The target is a DUF1858 domain-containing protein from an unclassified Hydrogenobaculum.

Target sequence: MNAVRISMDMTLVELFSVVPESRNLLMNYGLNKLIEEDVLDVLGDKLSVHGLFKISCVPEEEKYEVWNKIVSLTS

Starting antibody Fv, numbered sequentially along each chain: VH: EVQLVESGGGLVQPGGSLRLSCAASGYATNTRGWNWVRQAPGKGLEWVGWINSYSGRKTYAADFKRRFTFSLDTSKSTAYLQMNSLRAEDTAVYYCAKIATDEGKKKKYQIVWGQGTLVTVSS VL: DIQMTQSPSSLSASVGDRVTITCSASQDVYFFLNWYQQKPGKAPKVLIYFATNLESGVPSRFSGSGSGTDFTLTISSLQPEDFATYYCQQRYIRPYTFGQGTKVEIK

Modelled complex:
């Protein structure tokens, strides 16, 4: 287990403050769409990582694959 | 502070062409999406399409794909709507709209609309 | 395309009345739903964004509720300046479609 604890219930802003590289990993899992629609600045401190995956319809297997990559960055 | 100003509307005959402009100023220049919306006299709002100034991506509502073209001049903070093969049903007020954000302060969203420009297609 | 259906298409009301307007989406739009007010000859003005958030400068008598497919705009005590046409718009999937509008008239 990595030293820093993170969870999908964190907001996007909270996650990015702890794991900055997670921004790049989430780009193709809904984040790029929020940026393209000019709404990340408003949603970033309200929308959780779980919420991002839900509104982006990310399949469960892919969701856990990308999340495990993010967790591996906390070591 | 934030303004969108449409121009270029007028009277045109069926089959004709017209180019509309939407000039942005203030905080509206900080965002990427440029939306076009129209409203025929006495009718509701209809989304025409959108162009993104960062990616260059464009999306048109299906009815407009063949006759309307979006473009940008980012150095002038201006979006353009080129309308060709105009029909009577294209008679409408054309609006541009953008999300505007205040980058120097609290992250508040505004949705800014221009005043609209009237296009009349009539013989 | 996602179809947005408003109800009612029009209504007559008196100053002080509680007014409720509904908007239904043909598929899930989550919270990506805006409400606009439009007066004759004017551009639309956003009242509510992301289903429930009141835009700056909009009176607190306006409120939005709902998520997913069913949304409501409520005016708790109608004022003379509230007689207008109201539109919902989904902004989840392009094309960002509008409802057909609800005209609120003086009784």
């Amino acid at each position: 287990m990595n030293a820093v604890r993170i969870s999908m219930d964190m907001t996007l802003v909270e996650l990015f403050s702890v794991v900055p590289e997670s921004r790049n990993l989430l780009m193709n899992y809904g984040l790029n769409k929020l940026i393209e629609e000019d709404v990340l600045d408003v949603l970033g401190d309200k929308l959780s990582v779980h919420g991002l995956f839900k509104i982006s319809c990310v399949p469960e297997e892919e969701k856990y694959e990308v999340w495990n990559k993010i967790v591996s960055l906390t070591s | 502070e934030v303004q969108l100003v449409e121009s270029g509307g007028g009277l045109v005959q069926p089959g004709g062409s017209l180019r509309l402009s939407c000039a942005a100023s203030g905080y509206a220049t900080n965002t990427r999406g440029w939306n076009w919306v129209r409203q025929a006299p006495g009718k509701g709002l209809e989304w025409v399409g959108w162009i993104n100034s960062y990616s260059g991506r464009k999306t048109y509502a299906a009815d407009f794909k063949r006759r309307f073209t979006f473009s940008l001049d980012t150095s002038k903070s201006t979006a353009y709507l080129q309308m060709n093969s105009l029909r009577a049903e294209d008679t409408a007020v054309y609006y541009c709209a953008k999300i505007a954000t205040d980058e120097g302060k609290k992250k508040k969203y505004q949705i800014v609309w221009g005043q609209g420009t009237l296009v009349t297609v009539s013989s | 395309d996602i179809q947005m259906t408003q109800s009612p298409s029009s209504l007559s009301a008196s100053v002080g009345d509680r007014v409720t307007i509904t908007c239904s989406a043909s598929q899930d739009v989550y919270f990506f739903l805006n409400w606009y007010q439009q007066k004759p000859g004017k551009a639309p003005k956003v009242l509510i964004y992301f289903a429930t958030n009141l835009e700056s400068g909009v009176p607190s008598r306006f409120s939005g509720s709902g998520s997913g497919t069913d949304f409501t705009l409520t005016i708790s005590s109608l004022q003379p300046e509230d007689f207008a046409t109201y539109y919902c718009q989904q902004r989840y999937i392009r094309p960002y479609t509008f409802g057909q509008g609800t005209k609120v008239e003086i009784k």

All structures and outcomes described here are computed predictions, not laboratory measurements.

What does heavy-chain Y109R do in CDR-H3?

Predicted binding is greatly reduced, so the starting design remains the baseline, the best design so far against which each trial is compared. Tyrosine rests against target V42. Arginine instead lies against target D38 and hydrogen-bonds to the backbone of target E37 and D38. The pose shifts, and although other contacts form, heavy-chain T31, R32 and G33 all lose their hold on D38. The new polar contacts seem a poor exchange for that hold and the nonpolar contact with V42.

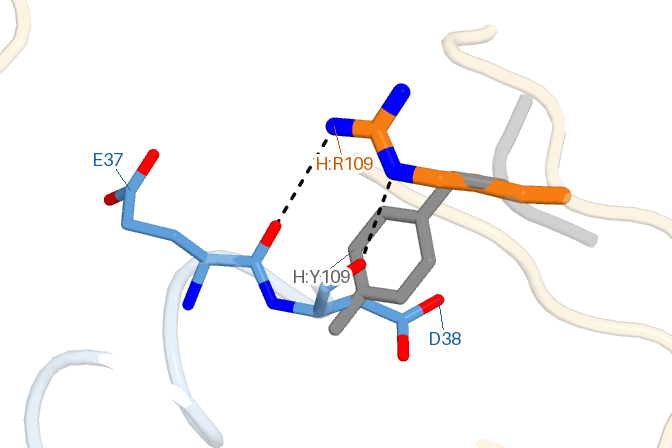
Heavy-chain Y109R near target E37 and D38, with the old binder laid onto the new pose, the old side chain gray, the new one orange and target residues blue. Each close-up shows one of several predicted models, with close polar atoms joined by dashes; only those that persist from model to model count as bonds in the text.

How does light-chain Y30V fare in CDR-L1?

It underperforms in silico and is dropped. The tyrosine ring lies against target K54 and I55, whereas valine only grazes I55. Neighboring light-chain F31 also loses contact with target L47. Valine is probably too short to cover this surface.

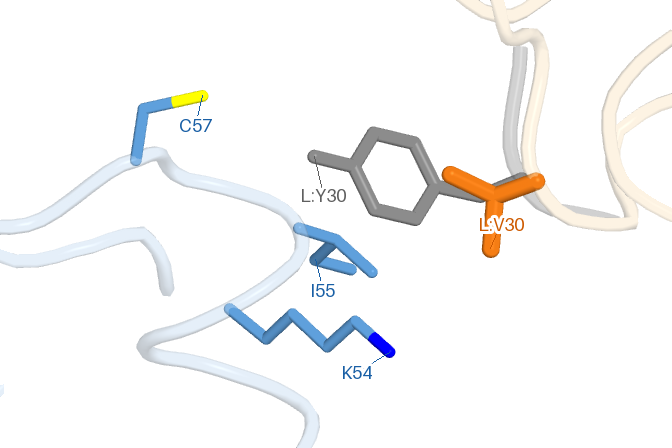
Light-chain Y30V beside target K54, I55 and C57.

And light-chain Y30F, at the same position?

This mutation is expected to enhance affinity, and it enters the baseline. Phenylalanine sits against target K54 and I55 just as tyrosine does, so the contacts alone do not explain the gain. One possibility is that the ring does the useful work, while the hydroxyl is slightly out of place beside isoleucine and the hydrocarbon stem of lysine.

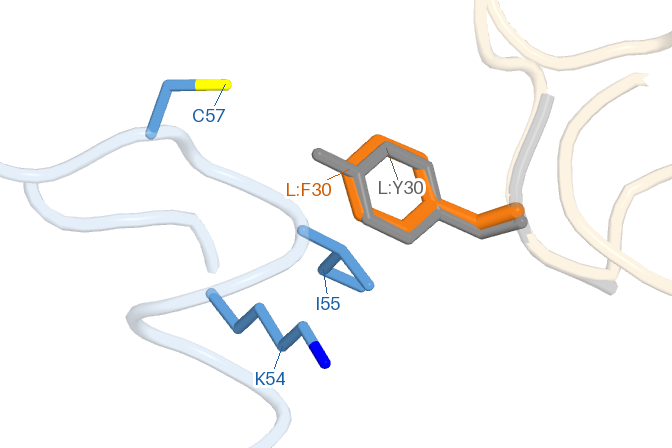
Light-chain Y30F with target K54, I55 and C57.

What happens with heavy-chain S55T in CDR-H2?

Predicted binding is essentially unchanged, and the baseline keeps serine. Both side chains offer a hydroxyl that hydrogen-bonds to target E36, though threonine does not nestle against it as serine does. Elsewhere, light-chain R94 comes close to the like-charged target K33. The extra methyl group appears to bring no net benefit.

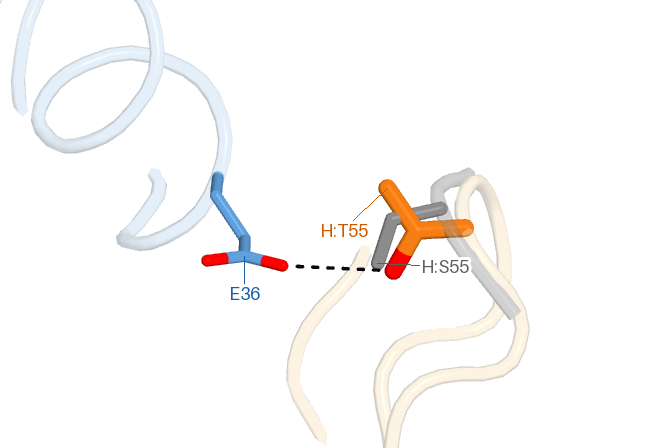
Heavy-chain S55T next to target E36.

What comes of combining heavy-chain Y109V with light-chain F50E/R94A?

The combination is strongly disfavored by the calculation, which finds no reliable binding pose, and it is discarded. In the baseline, heavy-chain Y109 covers target V39 and V42, light-chain F50 in CDR-L2 covers those two and L43, and light-chain R94 in CDR-L3 forms salt bridges with target E36 and E37. The trial shrinks one ring, puts a charge where the other meets nonpolar residues, and removes the salt bridges. Any of these could be costly, and their effects cannot be separated.

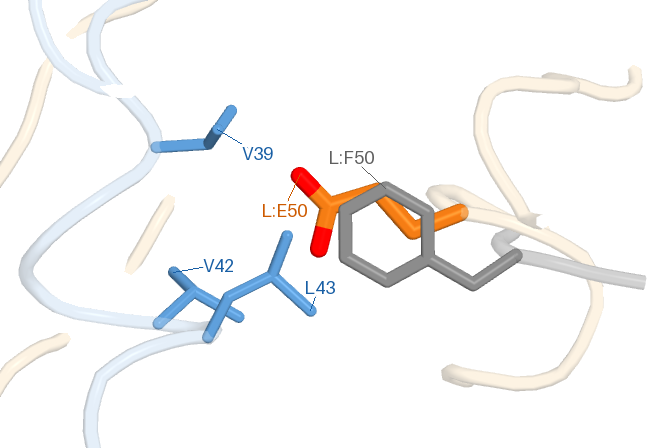
Light-chain F50E with target V39, V42 and L43.

Does heavy-chain R57K in CDR-H2 make a difference?

The calculation rates it about level with the baseline, which stays as it is. Arginine lies against target E36 and forms a salt bridge with it. Lysine keeps the positive charge but makes only glancing contact, and the hydrogen bond from heavy-chain S55 to E36 disappears too. These interactions seem to contribute little overall.

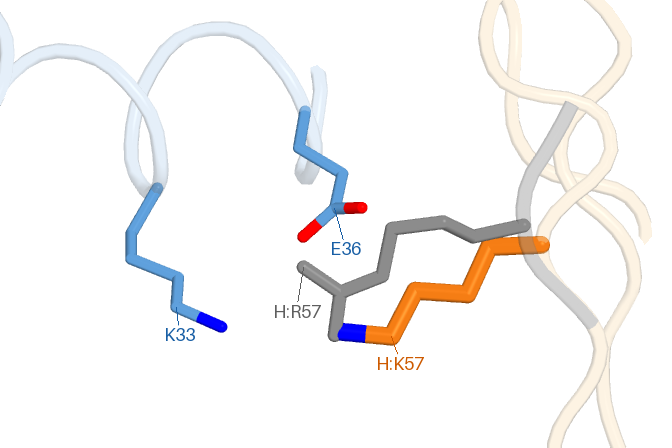
Heavy-chain R57K near target K33 and E36.

What is the effect of heavy-chain T31N in CDR-H1?

It is expected to reduce affinity, so threonine stays. T31 fits against D38, a loop residue of the target, while asparagine hardly reaches it. The compact, branched shape of threonine may suit this spot better than a more polar amide.

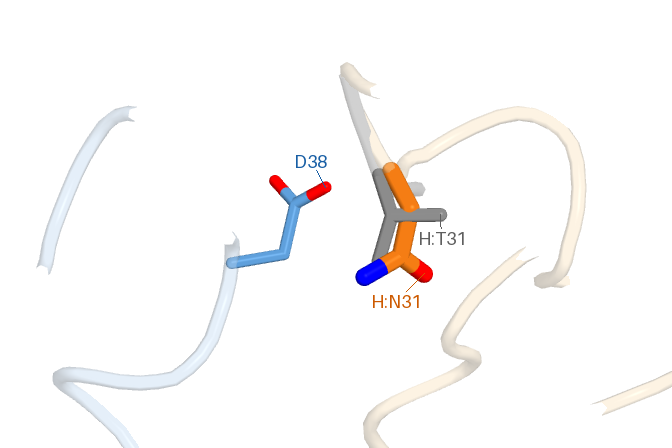
Heavy-chain T31N beside target D38.

How does the design respond to light-chain F30D?

Predicted binding falls sharply, with no dependable pose, and the mutation is rejected. Phenylalanine provides a broad nonpolar face for target K54 and I55. Aspartate might in principle pair with the lysine, but it is short and costly to strip of water. This site appears to call for nonpolar coverage more than an opposite charge.

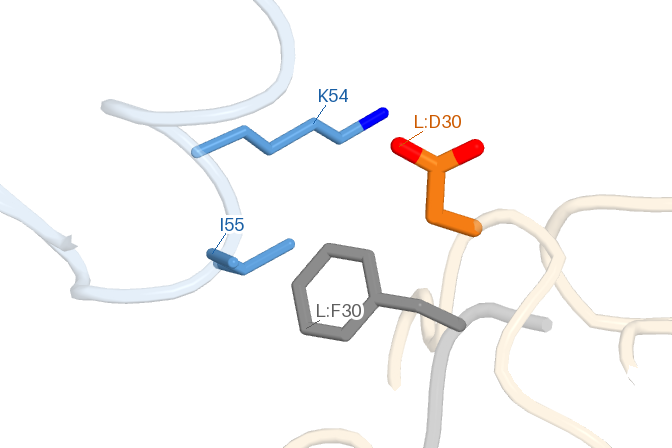
Light-chain F30D with target K54 and I55.

What about heavy-chain R57A?

Predicted binding is again about the same, and arginine is retained. Alanine gives up the salt bridge and nearly all contact with target E36, and heavy-chain S55 loses its hydrogen bond to that residue. Together with R57K, this suggests that neither length nor charge matters much here. A salt bridge can look convincing in a structure while barely repaying the cost of displacing water.

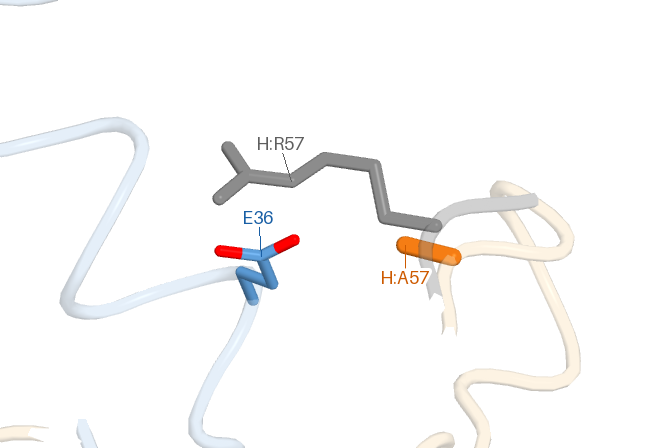
Heavy-chain R57A next to target E36.

Where does heavy-chain T31M leave the design?

The calculation disfavors it, and the baseline is unchanged. Methionine replaces threonine's snug contact with target D38 with a hydrogen bond from its own backbone. Heavy-chain N30 and R32 gain contact with D38, and N30 hydrogen-bonds to target D41. These additions do not explain the decline, but both replacements for T31 give up its close fit, which may be what counts.

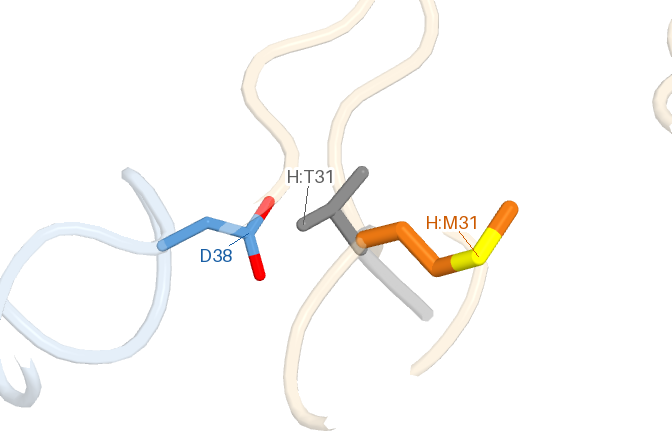
Heavy-chain T31M near target D38.

How does heavy-chain N52Y play out in CDR-H2?

Predicted binding is reduced, and tyrosine is not adopted. Asparagine hydrogen-bonds to the backbone of target E36. Tyrosine leans against E36 without making that bond, and heavy-chain S55 loses its own bond to the glutamate. A bulky ring may fit poorly in this polar corner.

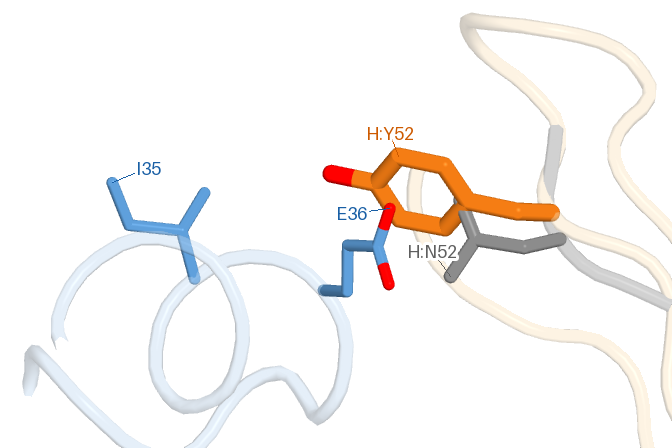
Heavy-chain N52Y with target I35 and E36.

What follows from light-chain Y92H in CDR-L3?

The variant underperforms the baseline in silico and is set aside. Y92 makes two hydrogen bonds, one from its own backbone to target K33 and one from its side chain to the backbone of target I55. Histidine keeps only the first. Its shorter ring probably cannot place a polar group where the tyrosine hydroxyl sits.

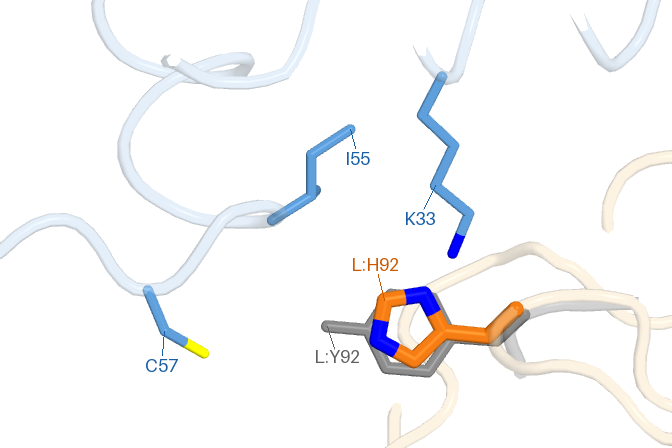
Light-chain Y92H among target K33, I55 and C57.

What happens when light-chain F31L/F32L/Y92S are made together?

A large loss of affinity is predicted, no credible pose emerges, and none of the mutations is kept. In CDR-L1 of the baseline, F31 touches target L43 and L47, and F32 touches target L43 and I55. Y92 bonds to target K33 and the I55 backbone. Replacing three rings with smaller side chains plausibly leaves this nonpolar surface poorly covered, although the trial cannot show which replacement matters most.

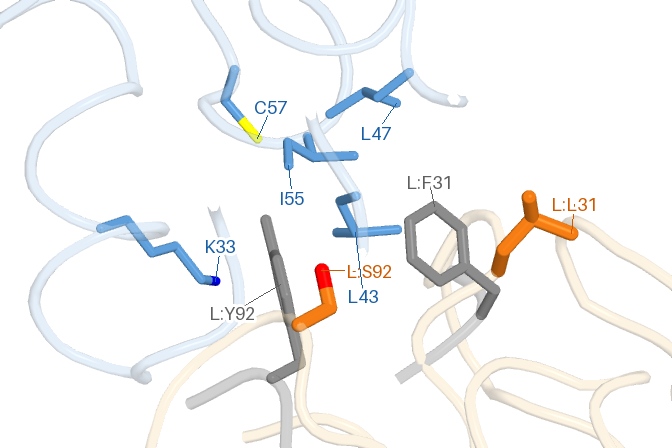
Light-chain Y92S and F31L with target K33, L43, L47, I55 and C57.

How does light-chain Y92R compare with the baseline?

It is disfavored by the calculation, and tyrosine remains. Like histidine, arginine preserves the bond from its backbone to target K33 but loses the one to the backbone of target I55. Arginine is long and rich in hydrogen-bond donors, so reach alone seems insufficient. A rigid ring presenting a hydroxyl at the right angle may be what the site needs.

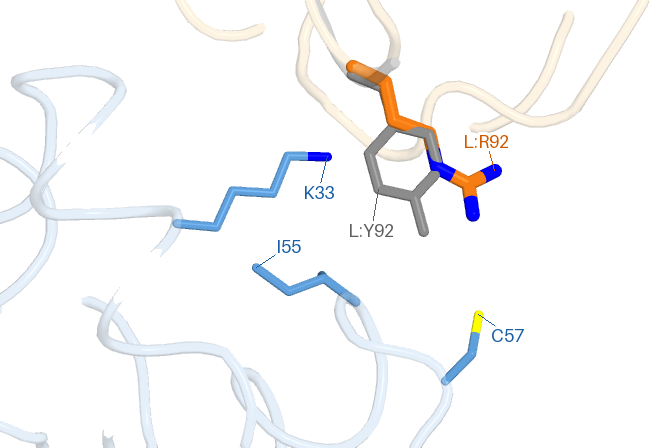
Light-chain Y92R near target K33, I55 and C57.

What does light-chain F30L do?

It is expected to reduce affinity greatly and is not carried forward. Leucine still meets target I55 but loses phenylalanine's contact with target K54. Being hydrophobic is apparently not enough, and a flat ring may be needed to span both residues. The contacts do not explain why the penalty is so large.

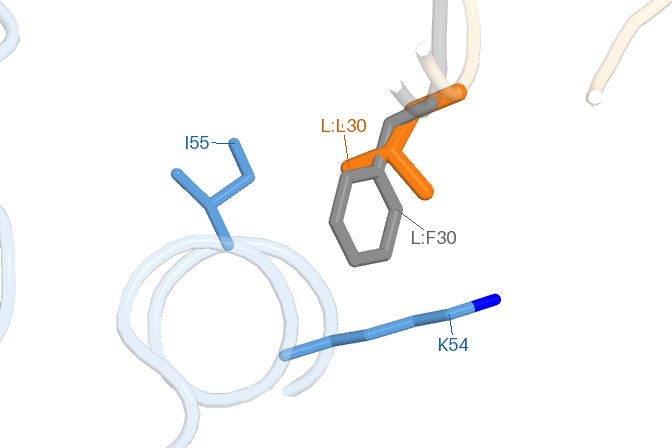
Light-chain F30L beside target K54 and I55.

What results from heavy-chain N52D/E103Y together with light-chain Y96K?

The combination outperforms the baseline in silico, and all three mutations are carried forward. In CDR-H3, heavy-chain E103 has no stable target contact, whereas tyrosine lies against target D41 and hydrogen-bonds to it. In CDR-L3, light-chain K96 replaces tyrosine's hydrogen bond and close contact with target E37 with a salt bridge. Both changes look well suited to an acidic surface.

Heavy-chain D52 looks less comfortable, exchanging a bond to the backbone of target E36 for a negative charge near that glutamate. Heavy-chain S55 loses its bond to E36, and heavy-chain R32 gains contact with E36 but loses a salt bridge to target D38. The gain belongs to the set, since no trial isolates any member.

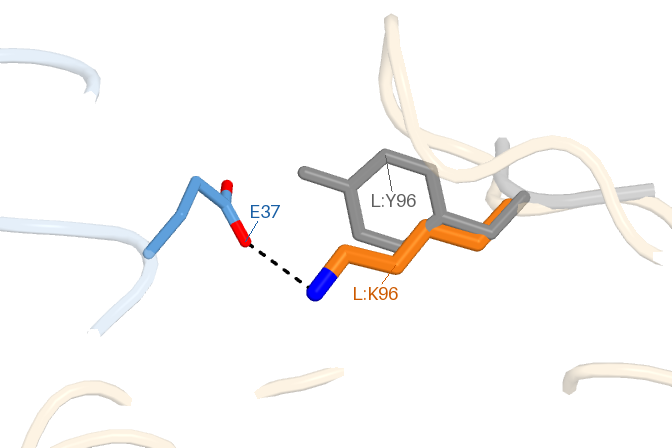
Light-chain Y96K with target E37.

How does light-chain F30I fare on this baseline?

Predicted binding is reduced, so phenylalanine stays. F30 now touches target C57 as well as K54 and I55, while isoleucine reaches only I55. As with valine, light-chain F31 also loses target L47. The pattern again suggests that a branched aliphatic side chain cannot cover what the ring covers.

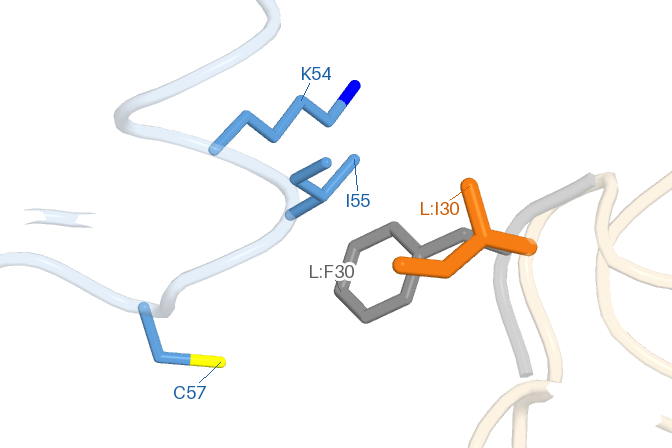
Light-chain F30I near target K54, I55 and C57.

Which design comes out best overall?

It carries heavy-chain N52D/E103Y and light-chain Y30F/Y96K. Its interface is modelled with confidence, and its predicted binding is greatly improved over the start.

Its sequence is: VH: EVQLVESGGGLVQPGGSLRLSCAASGYATNTRGWNWVRQAPGKGLEWVGWIDSYSGRKTYAADFKRRFTFSLDTSKSTAYLQMNSLRAEDTAVYYCAKIATDYGKKKKYQIVWGQGTLVTVSS VL: DIQMTQSPSSLSASVGDRVTITCSASQDVFFFLNWYQQKPGKAPKVLIYFATNLESGVPSRFSGSGSGTDFTLTISSLQPEDFATYYCQQRYIRPKTFGQGTKVEIK

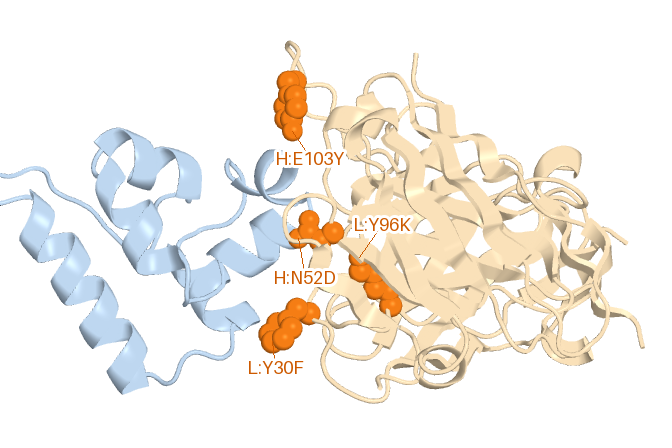
The whole final complex, with the target pale blue, the binder pale orange and the side chains that differ from the start as orange spheres.

What does this target want from a binder?

The predictions favor aromatic coverage of the largely nonpolar surface formed by target V39, V42, L43, L47, K54, I55 and C57. The clearest case is light-chain position 30, where phenylalanine leads tyrosine, and valine, isoleucine, leucine and aspartate all fall short. Light-chain Y92 is preferred for what appears to be a well-placed bond to the I55 backbone, and heavy-chain Y109 is preferred over arginine beside V42. Light-chain F31, F32 and F50 complete this coverage, though they are tested only in combinations.

Along the acidic stretch of target E36, E37, D38 and D41, the predictions favor keeping heavy-chain T31 and the backbone bonds from heavy-chain R32 and G33 to D38. The best design also pairs light-chain R94 and K96 with E37 and heavy-chain Y103 with D41, with their individual worth unresolved. Heavy-chain positions 55 and 57 tolerate the changes tried, and heavy-chain D52 is supported only as part of its trio.

The calculations argue against tyrosine at heavy-chain position 52, against disturbing the hold on D38, and above all against trading the rings on the nonpolar surface for smaller or charged side chains.